A lone phenylalanine stood out at the binding site on thiamine phosphate synthase from Clostridium, the only aromatic side chain in a largely polar patch of two helices and a loop. The starting binder was a 70-residue minibinder that laid two helices against this patch. Nothing here was measured: every structure was modelled, and every verdict on binding came from a prediction about the interface.

Target sequence: MNVIGVTNRKLCADFYKRIEEIAKKDLQYLILREKDLLAKDLEIMALKVMDILKGSGMGLIINGNLGVAKKVEAAGVQLSFRDFIKGKSINYDGVVGVSIHSFEEAIEVDNRGASYMIYGHIFETDCKKGVLPRGLKEFKAICESVTTPVYAIGGITKENAQFVMDSGAYGVAYMSSLMKGKRLE

Starting binder: QQLTAAELRRALRELRRELRRAKAELLKDFKKNHHGEGDSDETDRMLAKIIEMTHEFRELRKQLREAERQ

Predicted starting complex, target first:
Amino acid sequence: MNVIGVTNRKLCADFYKRIEEIAKKDLQYLILREKDLLAKDLEIMALKVMDILKGSGMGLIINGNLGVAKKVEAAGVQLSFRDFIKGKSINYDGVVGVSIHSFEEAIEVDNRGASYMIYGHIFETDCKKGVLPRGLKEFKAICESVTTPVYAIGGITKENAQFVMDSGAYGVAYMSSLMKGKRLE
Amino acid sequence: QQLTAAELRRALRELRRELRRAKAELLKDFKKNHHGEGDSDETDRMLAKIIEMTHEFRELRKQLREAERQ
């Protein structure tokens, strides 16, 4: 099972110490997602995180800022669907991940070409009793229809991760449990 | 029925082109559906074809990886 981590510094007491702990985990990528930071501050943080991740085998992905990703020589960039589609041609050699929220978006990203997609949130906070999560049904349809790797994010636990993988997921992504230091196994 | 690596690469290239075309048609159908003009049975047929071709693509890609190991 491939795993992507997603940051949110507001979910931990000491962000860089948390990143040091994360660097010991078997993650494929860590997505630096700190949406309130301006590009200058994001660049400074990205360089510090990359230094901590050195030797871990984990690539750093910059959320939402291709310019910063290029400048710090990160492994890649994570884009919203809107930003990915708006950029008709991305002159970039790094990893490009795209955040998607529907089957239509997944088909368009797959047809255009990306390194991976993240579908979220797969488990809604308000799943009604006796009704299958809407996200899981759509997620399975996506996985059956695309050749691009697809990760799922949102509400994934040790107990439900296998249902996600059985749906055809390439892997899963964690934010809250990762940033809070919870075990992912 | 064993294909060579060269035959598998050719088959995968052709299947990828067909998948790309089928997905383009499905995306046009989504635009029609957003305007209340779509045909849900046609959408289901397009989707079923894409799923079938995607399964075939994955199977051929697996065979290619095995052929290249030898």

Each step modified the incumbent, the best design up to that point, and was judged against it. Residues numbered above 100, including that phenylalanine, F103, belong to the target, and all others to the binder.

The first step made F57->I and R58->E in the second helix. F57 had rested on target T147, while R58 had hydrogen-bonded to the backbone of C143 and V146. The pair was computed to be highly unfavorable, and no reliable binding pose emerged. Glutamate cannot ordinarily donate hydrogen bonds to backbone carbonyls, a plausible cause, though the lost ring may also have mattered.

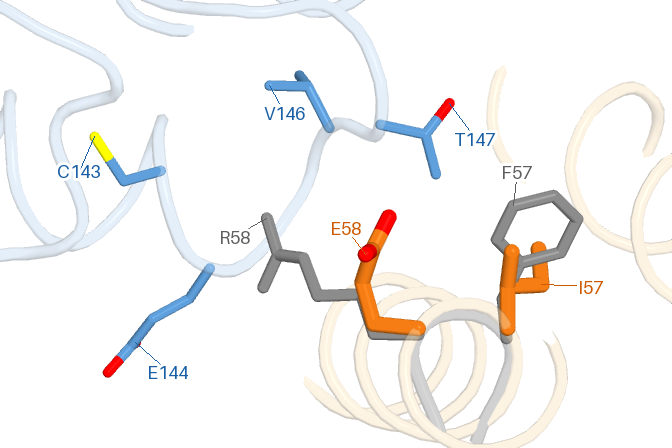
R58->E and F57->I overlaid on the incumbent's pose near target C143, V146 and T147, with old side chains gray, new ones orange and target residues blue. Each close-up shows one of several predicted models, with close polar atoms joined by dashes; a bond that most other predictions lack is treated as absent in the text.

Next came F30->Y, L47->F, T54->W and R61->L. F30 had lain against F103 and E104, L47 against F103, and T54 against E144 and S145, while R61 had only grazed T147. The calculation strongly disfavored the set. The model could not place the binder with confidence, perhaps because three enlarged side chains crowded the interface.

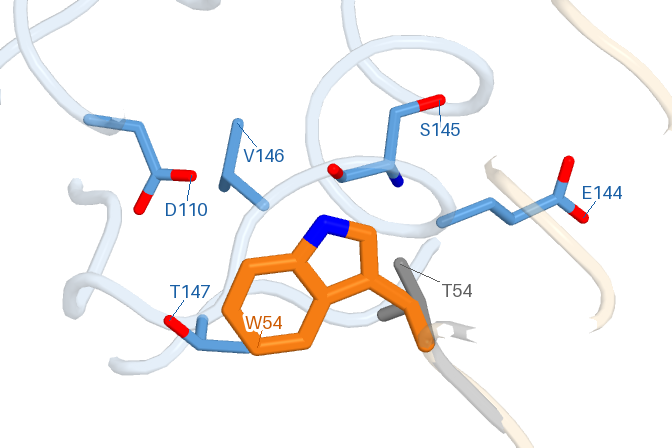
T54->W overlaid on the incumbent's pose beside target E144, S145 and V146.

R16->N, K23->Y, A24->V and L27->V altered the first helix. K23 had contacted I107 and N111, formed a salt bridge with D110 and hydrogen-bonded to the S145 backbone. L27 had covered I107 and E108, while R16 and A24 had brushed T147 and N111, respectively. These replacements were predicted to destabilize the complex severely, leaving the pose uncertain. Disrupting the K23 network was one candidate explanation.

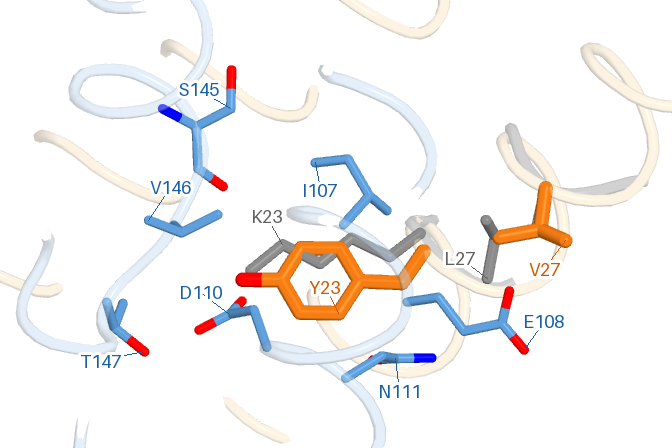
K23->Y and L27->V overlaid on the incumbent's pose near target I107, E108, D110 and N111.

The following step paired K23->M, at the center of that network, with F57->Q, at the contact with T147. It was computed to be very unfavorable and gave no trustworthy pose. Methionine has roughly lysine's reach without its polar tip, which may have left D110 unpartnered, although the effect could not be separated from that of F57->Q.

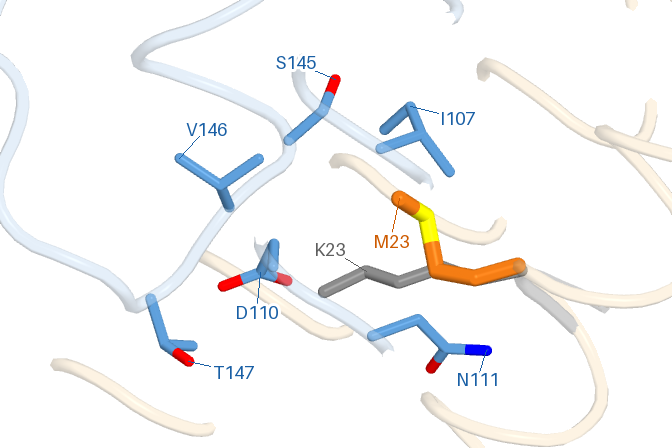
K23->M overlaid on the incumbent's pose among target I107, D110, N111 and S145.

T54->Q and R58->T changed the residues lying on E144 and S145 and bonding to the C143 and V146 backbone. The calculation disfavored them heavily, and the binder's placement was doubtful. Threonine was probably too short to reach the backbone as arginine had.

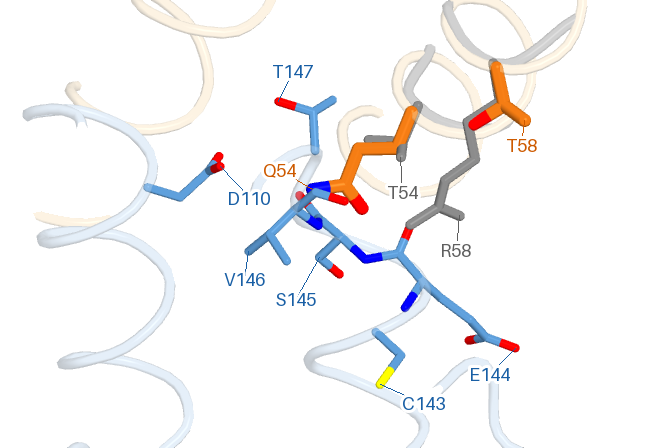
T54->Q and R58->T overlaid on the incumbent's pose along target C143 to T147.

A24->R and F30->I replaced an alanine that skimmed N111 and the ring lying on F103 and E104. Together they were predicted to stabilize the complex, and both entered the incumbent. R24 still hardly met N111, and I30 touched only E104, so the contacts did not explain the gain.

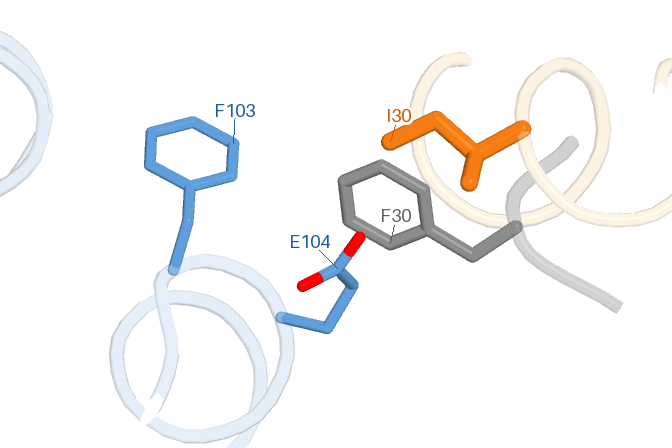
F30->I beside target F103 and E104.

In the second helix, L47->A and I51->Y changed the side chains resting on F103 and E144, respectively. This step was computed to be strongly unfavorable. Y51 still lay against E144, but A47 made no consistent contact, suggesting that alanine left part of the F103 ring uncovered.

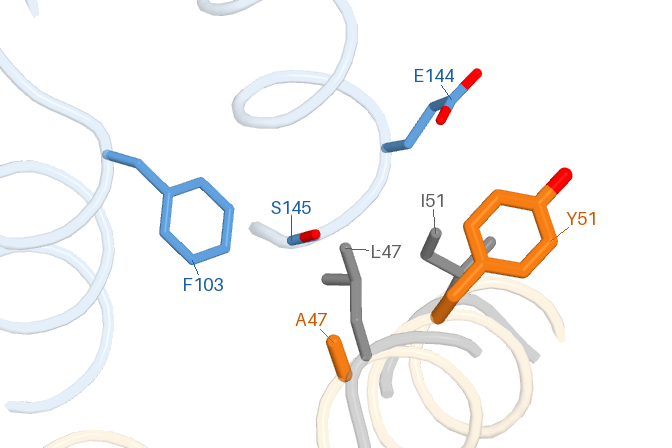
I51->Y and L47->A near target F103, E144 and S145.

K23->S revisited the partner of D110, while L26->W changed another neighbor of F103. A large destabilization was predicted. W26 spread across F103, E104 and I107, and T54 picked up V146, but S23 merely brushed I107 and N111. The added packing apparently did not make up for the lost polar bonds, or the tryptophan itself fitted poorly.

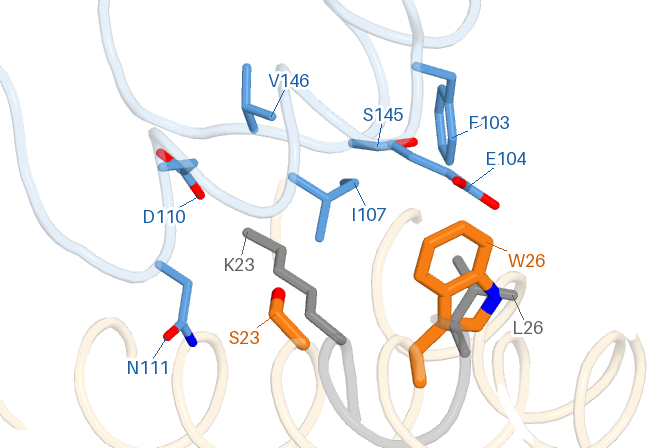
K23->S and L26->W with target F103, E104, I107, D110 and N111.

K23->Q changed the same networked lysine, alongside H34->K at a position with no regular target contact. The calculation favored this pair, which was carried forward. Q23 lay on I107 and hydrogen-bonded to D110 and N111, and K34 formed a salt bridge with E104. Elsewhere, R16 gained a hydrogen bond to T147 and T54 lost one to the S145 backbone. Position 23 thus seemed to need a slender, long side chain with a polar end, though not necessarily a charge. Either replacement could have supplied the gain.

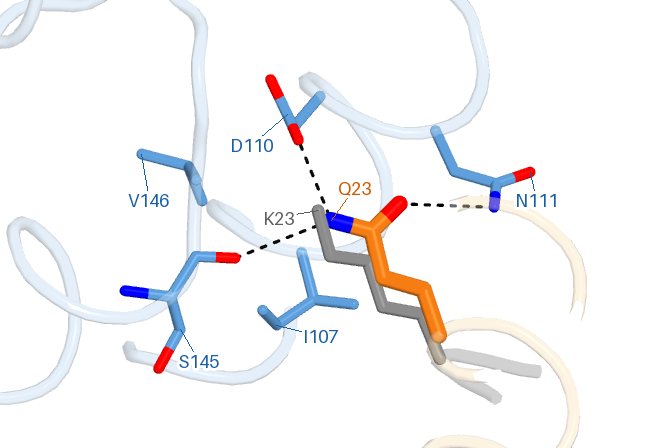
K23->Q among target I107, D110, N111 and S145.

R24->L, L26->I, L27->K and R58->M followed. R24 had been marginal at N111, L26 had touched F103, L27 had covered E104, I107 and E108, and R58 had held the C143 and V146 backbone. The combination was computed to be highly unfavorable. L24 stayed marginal, I26 lost F103, and K27 traded its packing for a salt bridge with E108. M58 and R16 settled against T147, but the backbone bonds from position 58 were gone. Several losses probably added up.

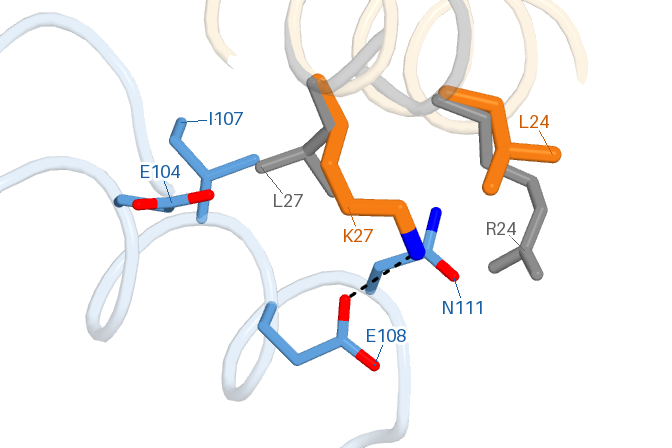
L27->K and R24->L near target E104, I107, E108 and N111.

L26->T and I50->V shortened the side chains facing F103 and S145, respectively. They were predicted to destabilize the complex. V50 kept its contact while T26 lost its hold on F103, making position 26 the likelier cause.

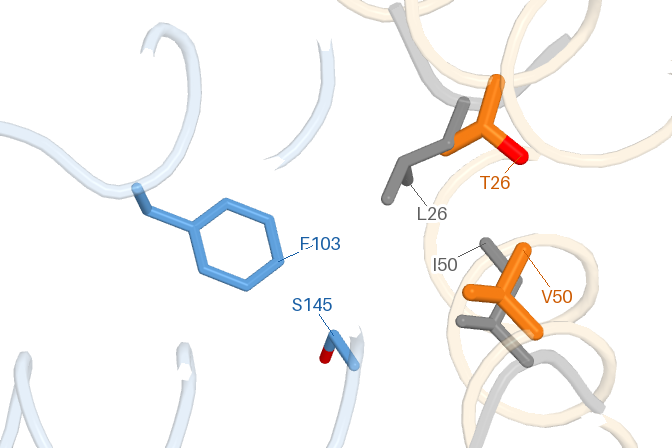
I50->V and L26->T with target F103 and S145.

R16->E and I50->Y replaced a hydrogen-bond partner of T147 and the isoleucine on S145. The calculation strongly disfavored the result and found no dependable pose. Glutamate might have been repelled by nearby D110, or tyrosine might have been too large.

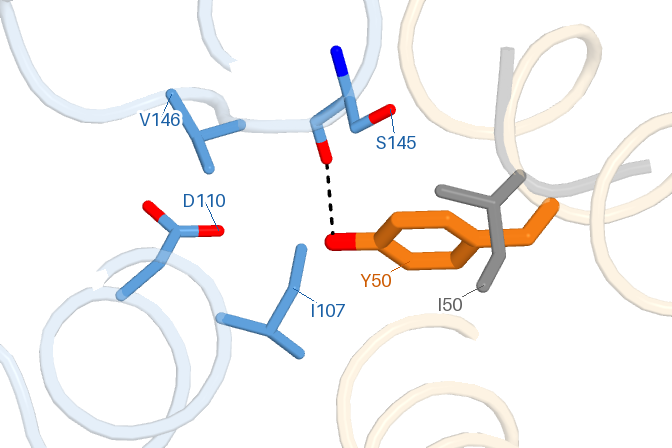
I50->Y near target I107, D110, S145 and V146.

Another step combined A6->P, R20->K, K31->R and R58->K. A6 had made no lasting contact, R20 had packed and hydrogen-bonded with N111, K31 had grazed E104, and R58 had bonded to the C143 and V146 backbone. The set was computed to be favorable and became the incumbent. P6 stayed clear of the target, K20 kept only its backbone bond to N111, and K58 preserved both backbone bonds. R31 formed salt bridges with E104 and E108, a plausible source of the gain, since arginine's broad charged tip can engage two carboxylates.

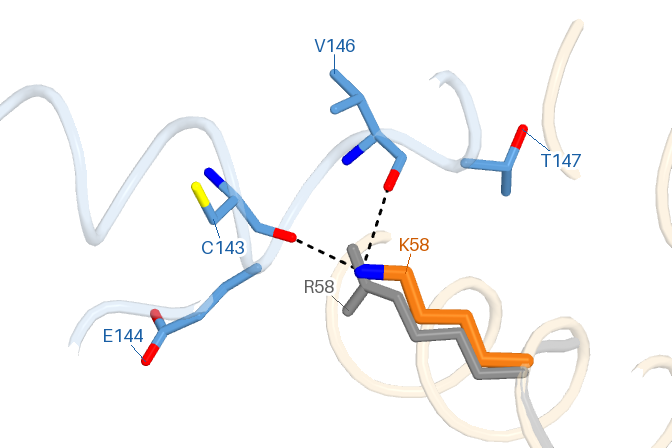
R58->K beside target C143, V146 and T147.

R10->Q, R16->K, H35->R and R61->E came next. R10 and H35 had no persistent partners, R16 now held D110 by a salt bridge and a backbone hydrogen bond, and R61 bonded to the T147 backbone. The prediction was essentially unchanged, so the incumbent stayed. K16 kept the salt bridge and bonded to T147, while Q10, R35 and E61 made no stable contacts. The bond from R61 therefore looked dispensable.

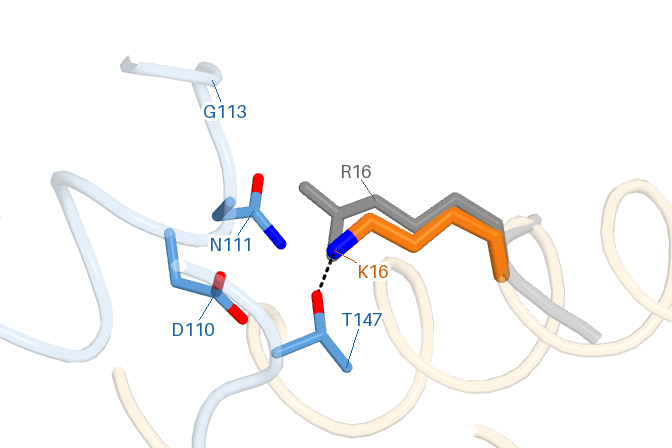
R16->K near target D110, N111 and T147.

K34->R, I50->V, I51->K and T54->V changed the partners of E104, S145, E144 and the E144 to V146 stretch, respectively. This was computed to be neutral and was not adopted. All retained their partners, K51 added a salt bridge with E144, and V54 reached T147, but K58 lost its bond to V146. Gains and losses may have cancelled. The tolerance of V50 here also pointed to L26->T as the earlier liability.

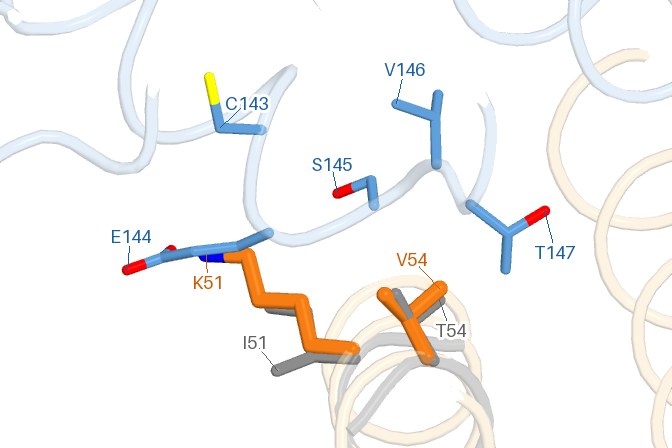
T54->V and I51->K along target C143 to T147.

L27->I and I51->V altered the packing on I107 and E108 and on E144, respectively. The calculation showed no clear preference, and the incumbent was retained. Both new residues kept those contacts, suggesting that similar aliphatic shapes served equally well.

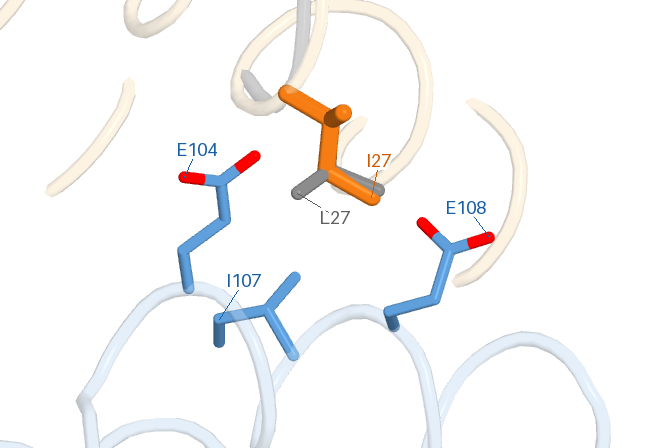
L27->I beside target E104, I107 and E108.

The best design overall carried A6->P, R20->K, K23->Q, A24->R, F30->I, K31->R, H34->K and R58->K. It was predicted to bind far better than the start, with a confidently modelled interface.

Final binder: QQLTAPELRRALRELRRELKRAQRELLKDIRKNKHGEGDSDETDRMLAKIIEMTHEFKELRKQLREAERQ

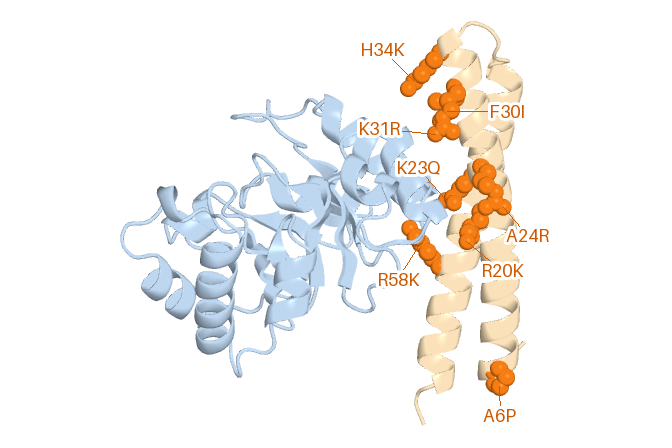
The whole final complex, with the target pale blue, the binder pale orange and side chains that differ from the start as orange spheres.

The predictions favored a binder that covered target F103 and I107 with medium-sized aliphatic side chains: leucines at 26 and 47, isoleucine at 30, and leucine or isoleucine at 27. Around this core they favored glutamine at 23, bonding to D110, N111 and the S145 backbone, and positive residues at 16, 31 and 34, facing D110, E104 and E108. On the second helix, they favored modest side chains at 50 and 54, phenylalanine retained at 57, and lysine or arginine at 58 to reach the C143 and V146 backbone. Because replacements always came in groups, these preferences remain inferences. The disfavored designs cautioned against shrinking 26 or 47, adding aromatic bulk at 50 or 54, and putting short, hydrophobic or acidic residues where 23 and 58 needed long hydrogen-bond donors.